# Designing a minibinder for a Mycobacteriales polyketide cyclase/dehydrase

The binder covers a largely nonpolar surface of its target, a polyketide cyclase/dehydrase from Mycobacteriales. Two tryptophans, a methionine and an isoleucine lie along a stretch of helix and loop, beside a proline and a valine from another part of the chain.

Target sequence: MPSVTYTTTASPAKVWSILSNGWLYSSWVVGASRIRSVDETWPQAGSRIHHSVGTWPLLLDDITVSRESSAGSLILTAHASPVGKARIELTIEKHEHGAQVTMAEHAESLWMRWIPDSAQHVAMAPRLRECLRRLTLLAENGAH

Starting binder, 64 residues: DEDIEGYLLFVAFPIFIEYGYDPDDDKQAKYIRKLHKIFLKDYKENGLTFDEFVYKVKEFLKNR

A model of the two together, with the target as the first chain:
Amino acid sequence: MPSVTYTTTASPAKVWSILSNGWLYSSWVVGASRIRSVDETWPQAGSRIHHSVGTWPLLLDDITVSRESSAGSLILTAHASPVGKARIELTIEKHEHGAQVTMAEHAESLWMRWIPDSAQHVAMAPRLRECLRRLTLLAENGAH
Amino acid sequence: DEDIEGYLLFVAFPIFIEYGYDPDDDKQAKYIRKLHKIFLKDYKENGLTFDEFVYKVKEFLKNR
Repeated sequence: MPSVTYTTTASPAKVWSILSNGWLYSSWVVGASRIRSVDETWPQAGSRIHHSVGTWPLLLDDITVSRESSAGSLILTAHASPVGKARIELTIEKHEHGAQVTMAEHAESLWMRWIPDSAQHVAMAPRLRECLRRLTLLAENGAH
Repeated sequence: DEDIEGYLLFVAFPIFIEYGYDPDDDKQAKYIRKLHKIFLKDYKENGLTFDEFVYKVKEFLKNR
């Protein structure tokens, strides 16, 4: 399962505040755009974000679902082209003066079983790093 | 190296999907992997760039 880890000077609570604000989803998730609606219960398990993927005028409607939400942990189901449906795991831990954030992705498409784990990491890690770079910058800069 | 061969296969599957293949079907995945070996051999023997590899896969599929 490909994963990346970033450290940030932002507190764990500040990072969580970004994750728990579903209206910010497209600000840190690479490939997500145009938030259409966010369930009031986000990020509780079963809650949803309705958004678009792609760029205008080639926008497709999509849904991200929270599967699990607990202290410092968020598990999502989302679509991550080209791998299709994916389980995404975010973990926040206290680290020195701030936080350490890990983002892992498990692609659910059957054809991924033909791809060695090391190759999956090489292919998928750049998007995960960019997501975490955006997320930690939002947390550090006091996103509204 | 194993990473580059795996990466080129990771790139090839979505191209085949774009041209109407379903690699989640085991028979079609086997066929795609068979064709991929041909493209991989060409890549290695002729020192292709990544962009040239992608181009050749797409041109083959356009002519099917």

At the start, the binder's first helix lays Y7, L9, F10, F13 and P14 against this surface, with further contacts from the following loop and helix 2. All structures and outcomes here are computed; none of these binders was made or assayed.

Each trial mutates the incumbent, the best design so far, and is compared with it. Mutations are always in the binder, and target residues are identified as such.

## 1. F10Y/P23Y/R33S/E59K

How does F10Y/P23Y/R33S/E59K compare with the starting design?

Prediction: It underperforms it by a wide margin in silico. F10 sits at the center of the patch, P23 meets target W111, R33 meets target W114, and E59 has no stable partner. The variant cannot be placed reliably, so no new contacts explain the loss.

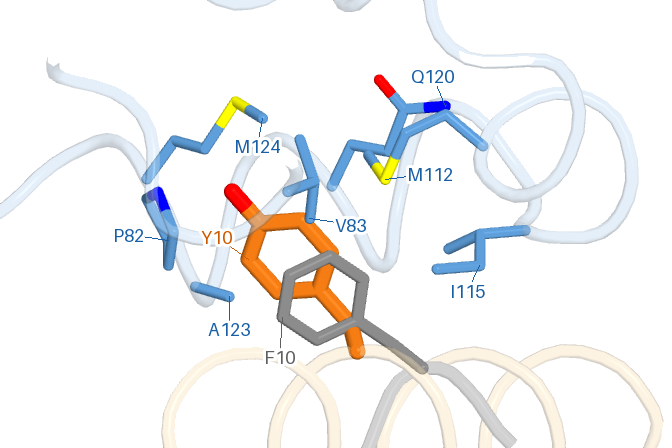
F10Y near target P82, V83, M112 and I115, with the old side chain gray, the new one orange and target residues blue. The close-ups each come from a single predicted structure, whose polar contacts are dashed; the description keeps to bonds found in a majority of the models.

## 2. F10L/F13M/P14Y/R33M

What does F10L/F13M/P14Y/R33M do?

Prediction: The variant is predicted to bind far worse, and its position is uncertain. It removes two rings that contact target W111 and I115, enlarges the residue facing target P82, and replaces R33. A poorer fit along helix 1 is plausible.

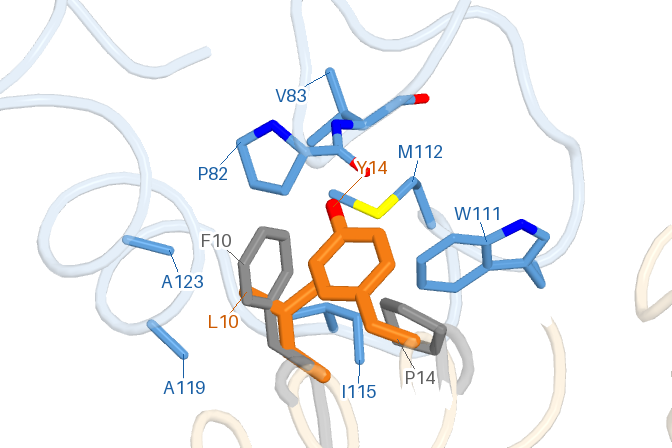
F10L/P14Y with target P82, V83, W111 and I115.

## 3. L9E/F13L

How does L9E/F13L fare?

Prediction: It underperforms badly in silico, with no dependable bound structure. L9 and F13 both cover target W114 and I115. A charge may be costly against these nonpolar side chains, and leucine offers less surface than phenylalanine.

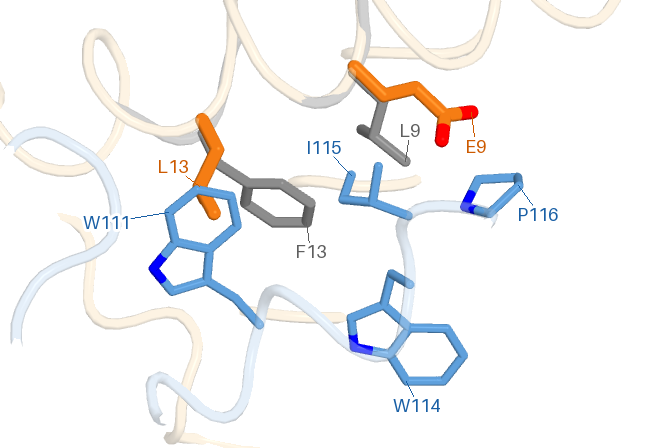
L9E/F13L laid onto the earlier design's pose, beside target W111, W114 and I115.

## 4. D1S/F10Y

What comes of D1S/F10Y?

Prediction: This design is predicted to bind better and becomes the incumbent. Tyrosine keeps the ring and its contacts with target P82, V83, W111, M112, I115 and A123, while position 1 has no lasting contact before or after. The contacts do not explain the gain, but they suggest that trial 1 suffered from the mutations accompanying F10Y.

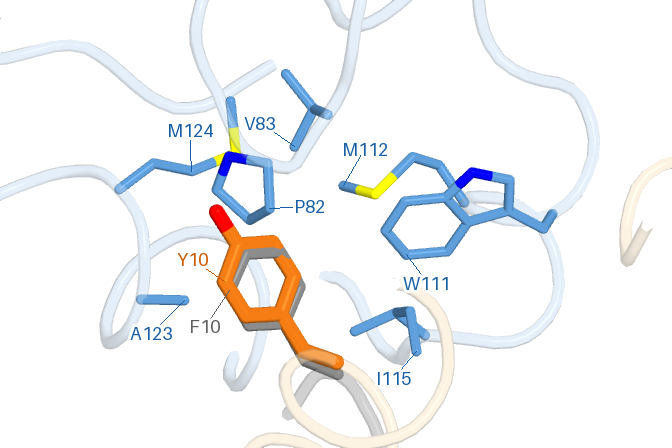
F10Y among target P82, V83, W111, M112, I115 and A123.

## 5. Y7W/D24I

Does Y7W/D24I help or hurt?

Prediction: It is predicted to bind much worse, and no clear binding mode emerges. Y7 rests against target A123, and loop residue D24 hydrogen-bonds to the backbone of target L110 and W111. An isoleucine side chain cannot form such bonds, and tryptophan may fit position 7 poorly.

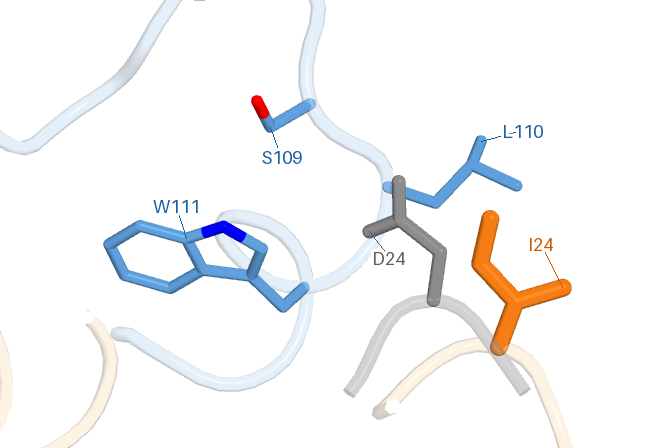
D24I overlaid on the earlier design's pose, near target S109, L110 and W111.

## 6. D3L/Y7L/D24L/R33K

What is the effect of D3L/Y7L/D24L/R33K?

Prediction: It strongly underperforms the incumbent in silico. Leucines replace the Y7 ring and two hydrogen-bonding aspartates, D24 and D3, the partner of target S118. Losing those bonds may matter, as may exchanging arginine's flat end for lysine's amine, but the variant's placement is too uncertain to tell.

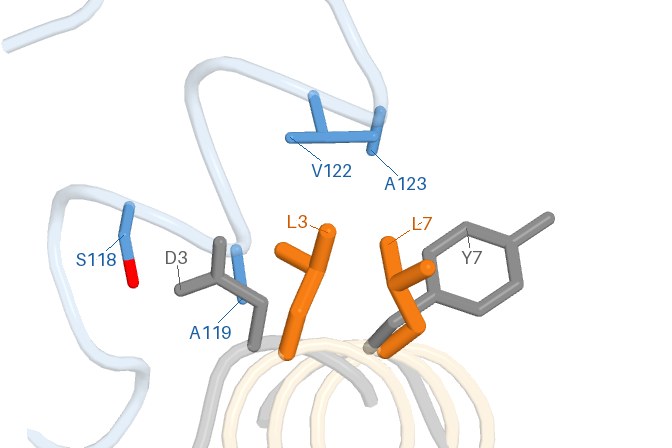
D3L/Y7L with target S118, A119, V122 and A123.

## 7. D3N/G6K/L9W/F13W

Where does D3N/G6K/L9W/F13W leave the design?

Prediction: It is predicted to bind far worse, without a trustworthy pose. G6 only grazes target I115, P116 and A119, but may have little room for a side chain. Lysine there, plus two tryptophans facing target W114 and I115, could crowd the interface. The effect of neutralizing D3 cannot be separated out.

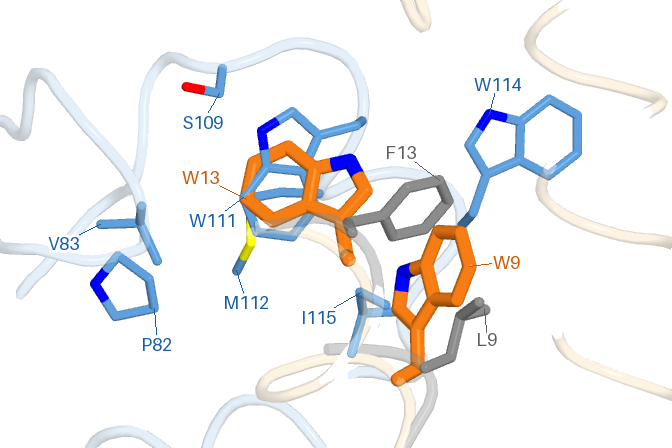
L9W/F13W laid onto the earlier design's pose, with target W111, M112, W114 and I115.

## 8. G6D/R33K

What happens with G6D/R33K?

Prediction: In silico, it underperforms by a large margin and finds no settled position. Aspartate adds bulk and charge where glycine lay near target P116 and A119. Lysine keeps the charge of R33 but lacks its flat guanidinium group, which may suit the ring of target W114.

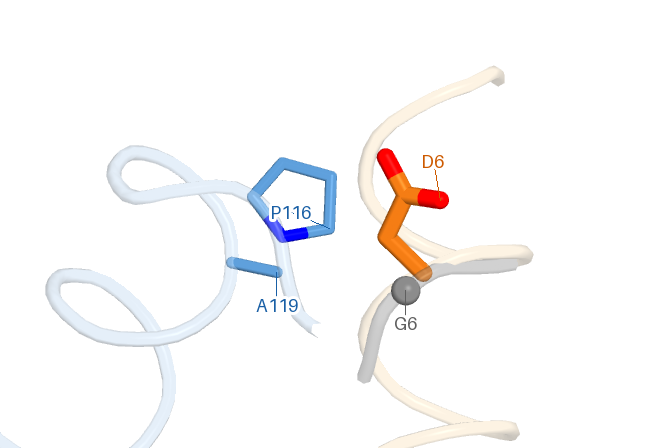
G6D beside target P116 and A119.

## 9. D3S/Y10L/A29F/R33A

How does D3S/Y10L/A29F/R33A perform?

Prediction: The variant is predicted to bind much worse, and its contacts cannot be assigned. It shortens the partner of target S118, removes the central ring, and alters A29 and R33, which both touch target W114 from helix 2. Any of these could contribute.

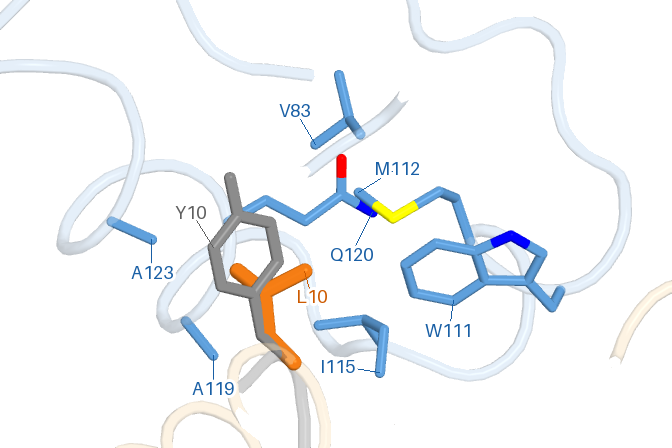
Y10L among target V83, W111, M112, I115 and A123.

## 10. L9Q/Y10F/P14I/R33W

What follows from L9Q/Y10F/P14I/R33W?

Prediction: It underperforms heavily in silico, leaving no reliable complex. Phenylalanine already fitted position 10 at the start, so suspicion falls more on the changes around target W114, polar Q9 and bulky W33, or on I14 near target P82.

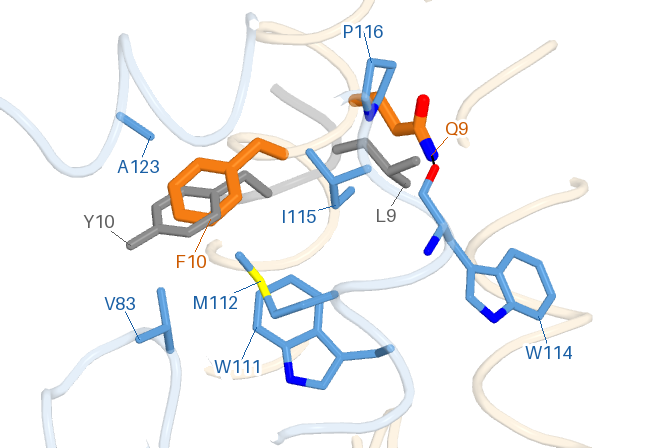
L9Q/Y10F with target W111, M112, W114 and I115.

## 11. Y7L/A29L

How does Y7L/A29L compare with the incumbent?

Prediction: It is predicted to bind far worse. L7 reaches target V122 as well as A123, and L29 still touches target W114. Elsewhere, however, Y10 loses target W111, and D26 loses its salt bridge to target R113. The leucines may shift how the whole binder sits.

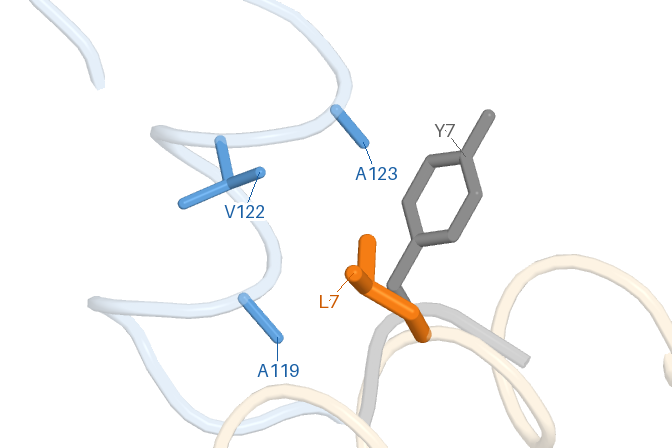
Y7L near target A119, V122 and A123.

## 12. P14F/D26W

Does P14F/D26W change the outcome?

Prediction: It greatly underperforms the incumbent in silico. F14 retains proline's contact with target P82 but not W111, and W26 gives up the salt bridge to target R113 without finding another partner. A new contact between Y7 and target V122 apparently does not compensate.

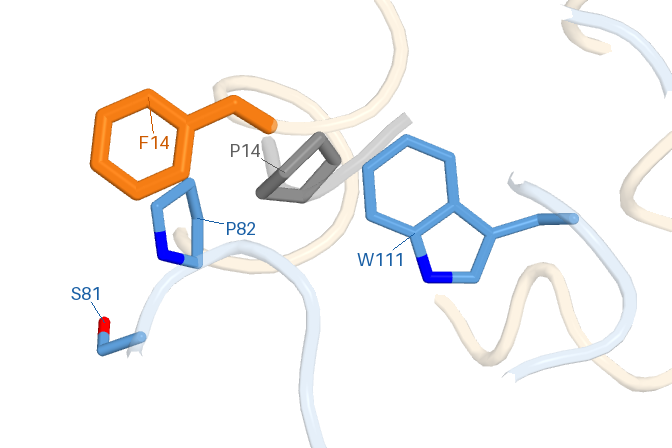
P14F beside target S81, P82 and W111.

## 13. F13V/R33Y

What does F13V/R33Y bring?

Prediction: This pair is predicted to bind much worse. The smaller V13 meets both target tryptophans but no longer reaches target I115, and Y33 loses target W114. The contact of I17 with target W111 and the D26 salt bridge also disappear, suggesting a general loosening.

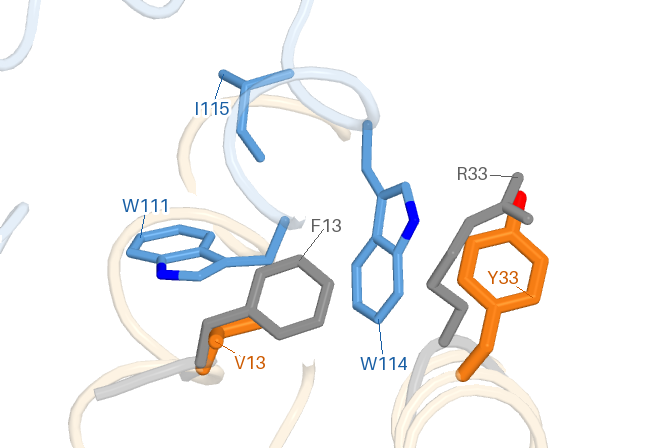
F13V/R33Y with target W111, W114 and I115.

## 14. D3T/G47K

Does D3T/G47K help or hurt?

Prediction: It outperforms the incumbent in silico, and both mutations carry forward. Threonine keeps the hydrogen bond to target S118 and also nestles against that residue, as its hydroxyl and methyl groups allow. This may explain the gain, although an indirect effect of loop position 47, which has no stable contact, cannot be excluded.

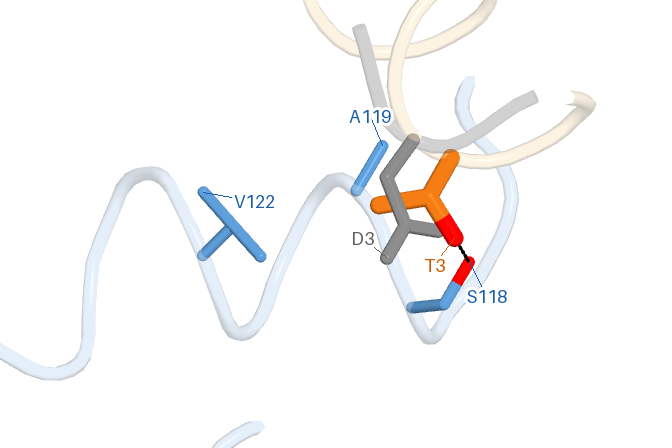
D3T near target S118, A119 and V122.

## 15. Y10M/F13N

How does Y10M/F13N fare?

Prediction: It is predicted to bind worse. Flexible M10 trades target P82, V83 and W111 for Q120 and M124, while polar N13 retains only target W111. H36 picks up target W114, but L9 loses it, P14 loses target W111, and the D26 salt bridge breaks. The two rings probably help seat their neighbors.

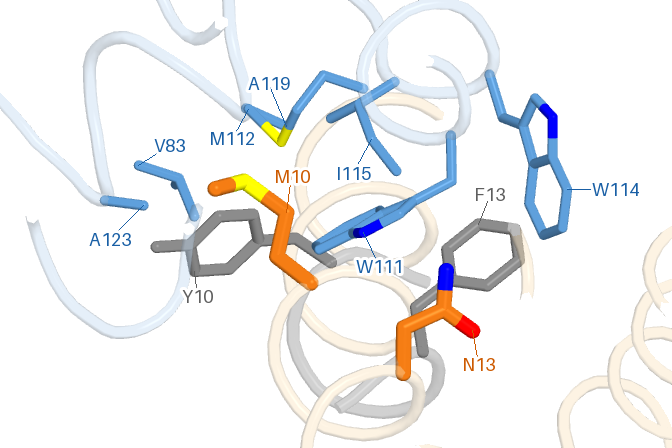
Y10M/F13N with target W111, M112, W114, I115 and A123.

## 16. P14V/I17M/L35R/K62R

What is the effect of P14V/I17M/L35R/K62R?

Prediction: The design is predicted to bind better and takes over as incumbent. Where I17 only brushed target W111, the longer methionine lies against both W111 and P82 of the target. V14 keeps only target P82, and Y7 gains target V122. Y10 loses target P82 and V83, and D24 keeps its hydrogen bonds but loses its packing against target L110.

Methionine's reach may outweigh these losses, but no mutation is isolated. Positions 35 and 62 have no persistent contacts before or after.

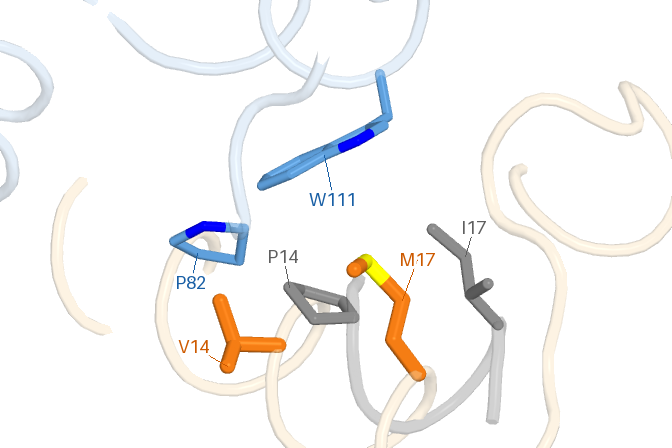
P14V/I17M beside target P82 and W111.

## 17. E2D/K56R

What comes of E2D/K56R?

Prediction: It performs about the same in silico, so the incumbent stays. Both mutations preserve charge. The shorter D2 merely skims target P116, which E2 rested against, and position 56 remains without a partner. That contact with the proline seems to contribute little.

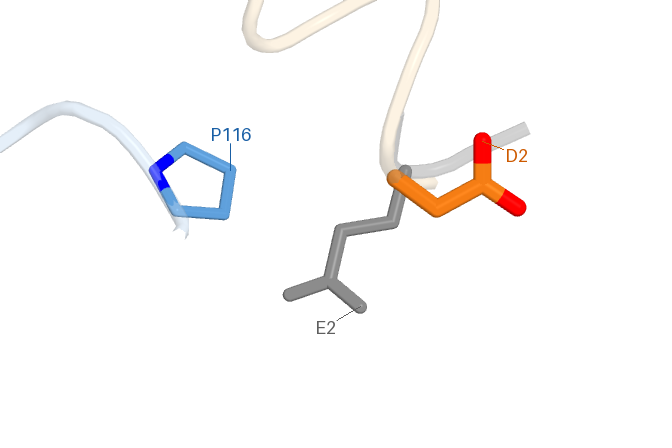
E2D next to target P116.

## 18. E2K/P23Y/D24Y/R33S

Where does E2K/P23Y/D24Y/R33S leave the design?

Prediction: It underperforms severely in silico and cannot be positioned with confidence. Besides reversing the charge at position 2, it puts two large rings in the loop that meets target L110 and W111, and shortens R33. Disrupted backbone hydrogen bonds and reduced cover of target W114 are plausible causes.

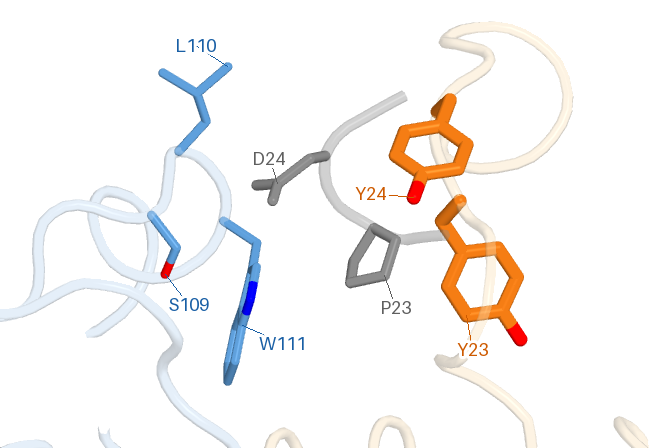
P23Y/D24Y overlaid on the earlier design's pose, near target S109, L110 and W111.

## 19. E2K/Y7K

What happens with E2K/Y7K?

Prediction: It is predicted to bind worse. K2 makes only glancing contact with target P116, and K7 exchanges tyrosine's packing against target V122 and A123 for light contact with target A119 and V122. Y10 regains target V83, but lysine seems a poor substitute for a ring on this nonpolar helix face.

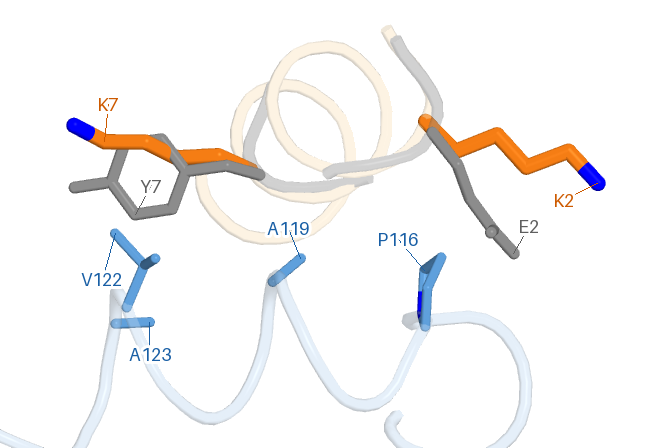
E2K/Y7K with target P116, A119, V122 and A123.

## Which design comes out on top?

The best design comes from trial 16 and carries D1S/D3T/F10Y/P14V/I17M/L35R/G47K/K62R. It is predicted to bind far better than the start, with a confidently modelled interface.

Final sequence: SETIEGYLLYVAFVIFMEYGYDPDDDKQAKYIRKRHKIFLKDYKENKLTFDEFVYKVKEFLRNR

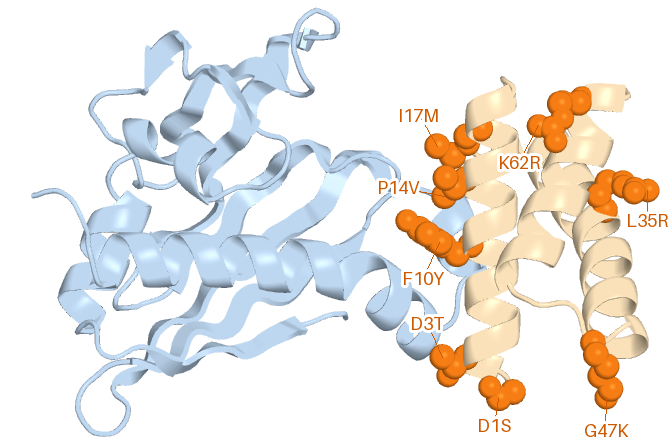
The final complex, with the target pale blue, the binder pale orange and side chains that differ from the start as orange spheres.

## What does this target want from a binder?

Every trial combines mutations, so preferences at single positions are inferences. The predictions favor a helix that covers target W111, M112, W114 and I115 with aromatic Y10 and F13 and nonpolar L9. Flanking these, they favor tyrosine at 7 against target V122 and A123, and valine at 14 with methionine at 17 around target P82.

At the edges, the favored side chains form hydrogen bonds: threonine at 3 to target S118, and aspartate at 24, next to P23, to the backbone of target L110 and W111. Arginine is favored at 33, against target W114; every variant replacing it is predicted to bind far worse.

The predictions argue against removing the rings at 7, 10 or 13, placing charge at 6 or polar residues at 9, adding rings at 14 or 23, enlarging A29, or making position 24 hydrophobic. In these models, a new contact is worth having only if the rest of the interface stays largely in place.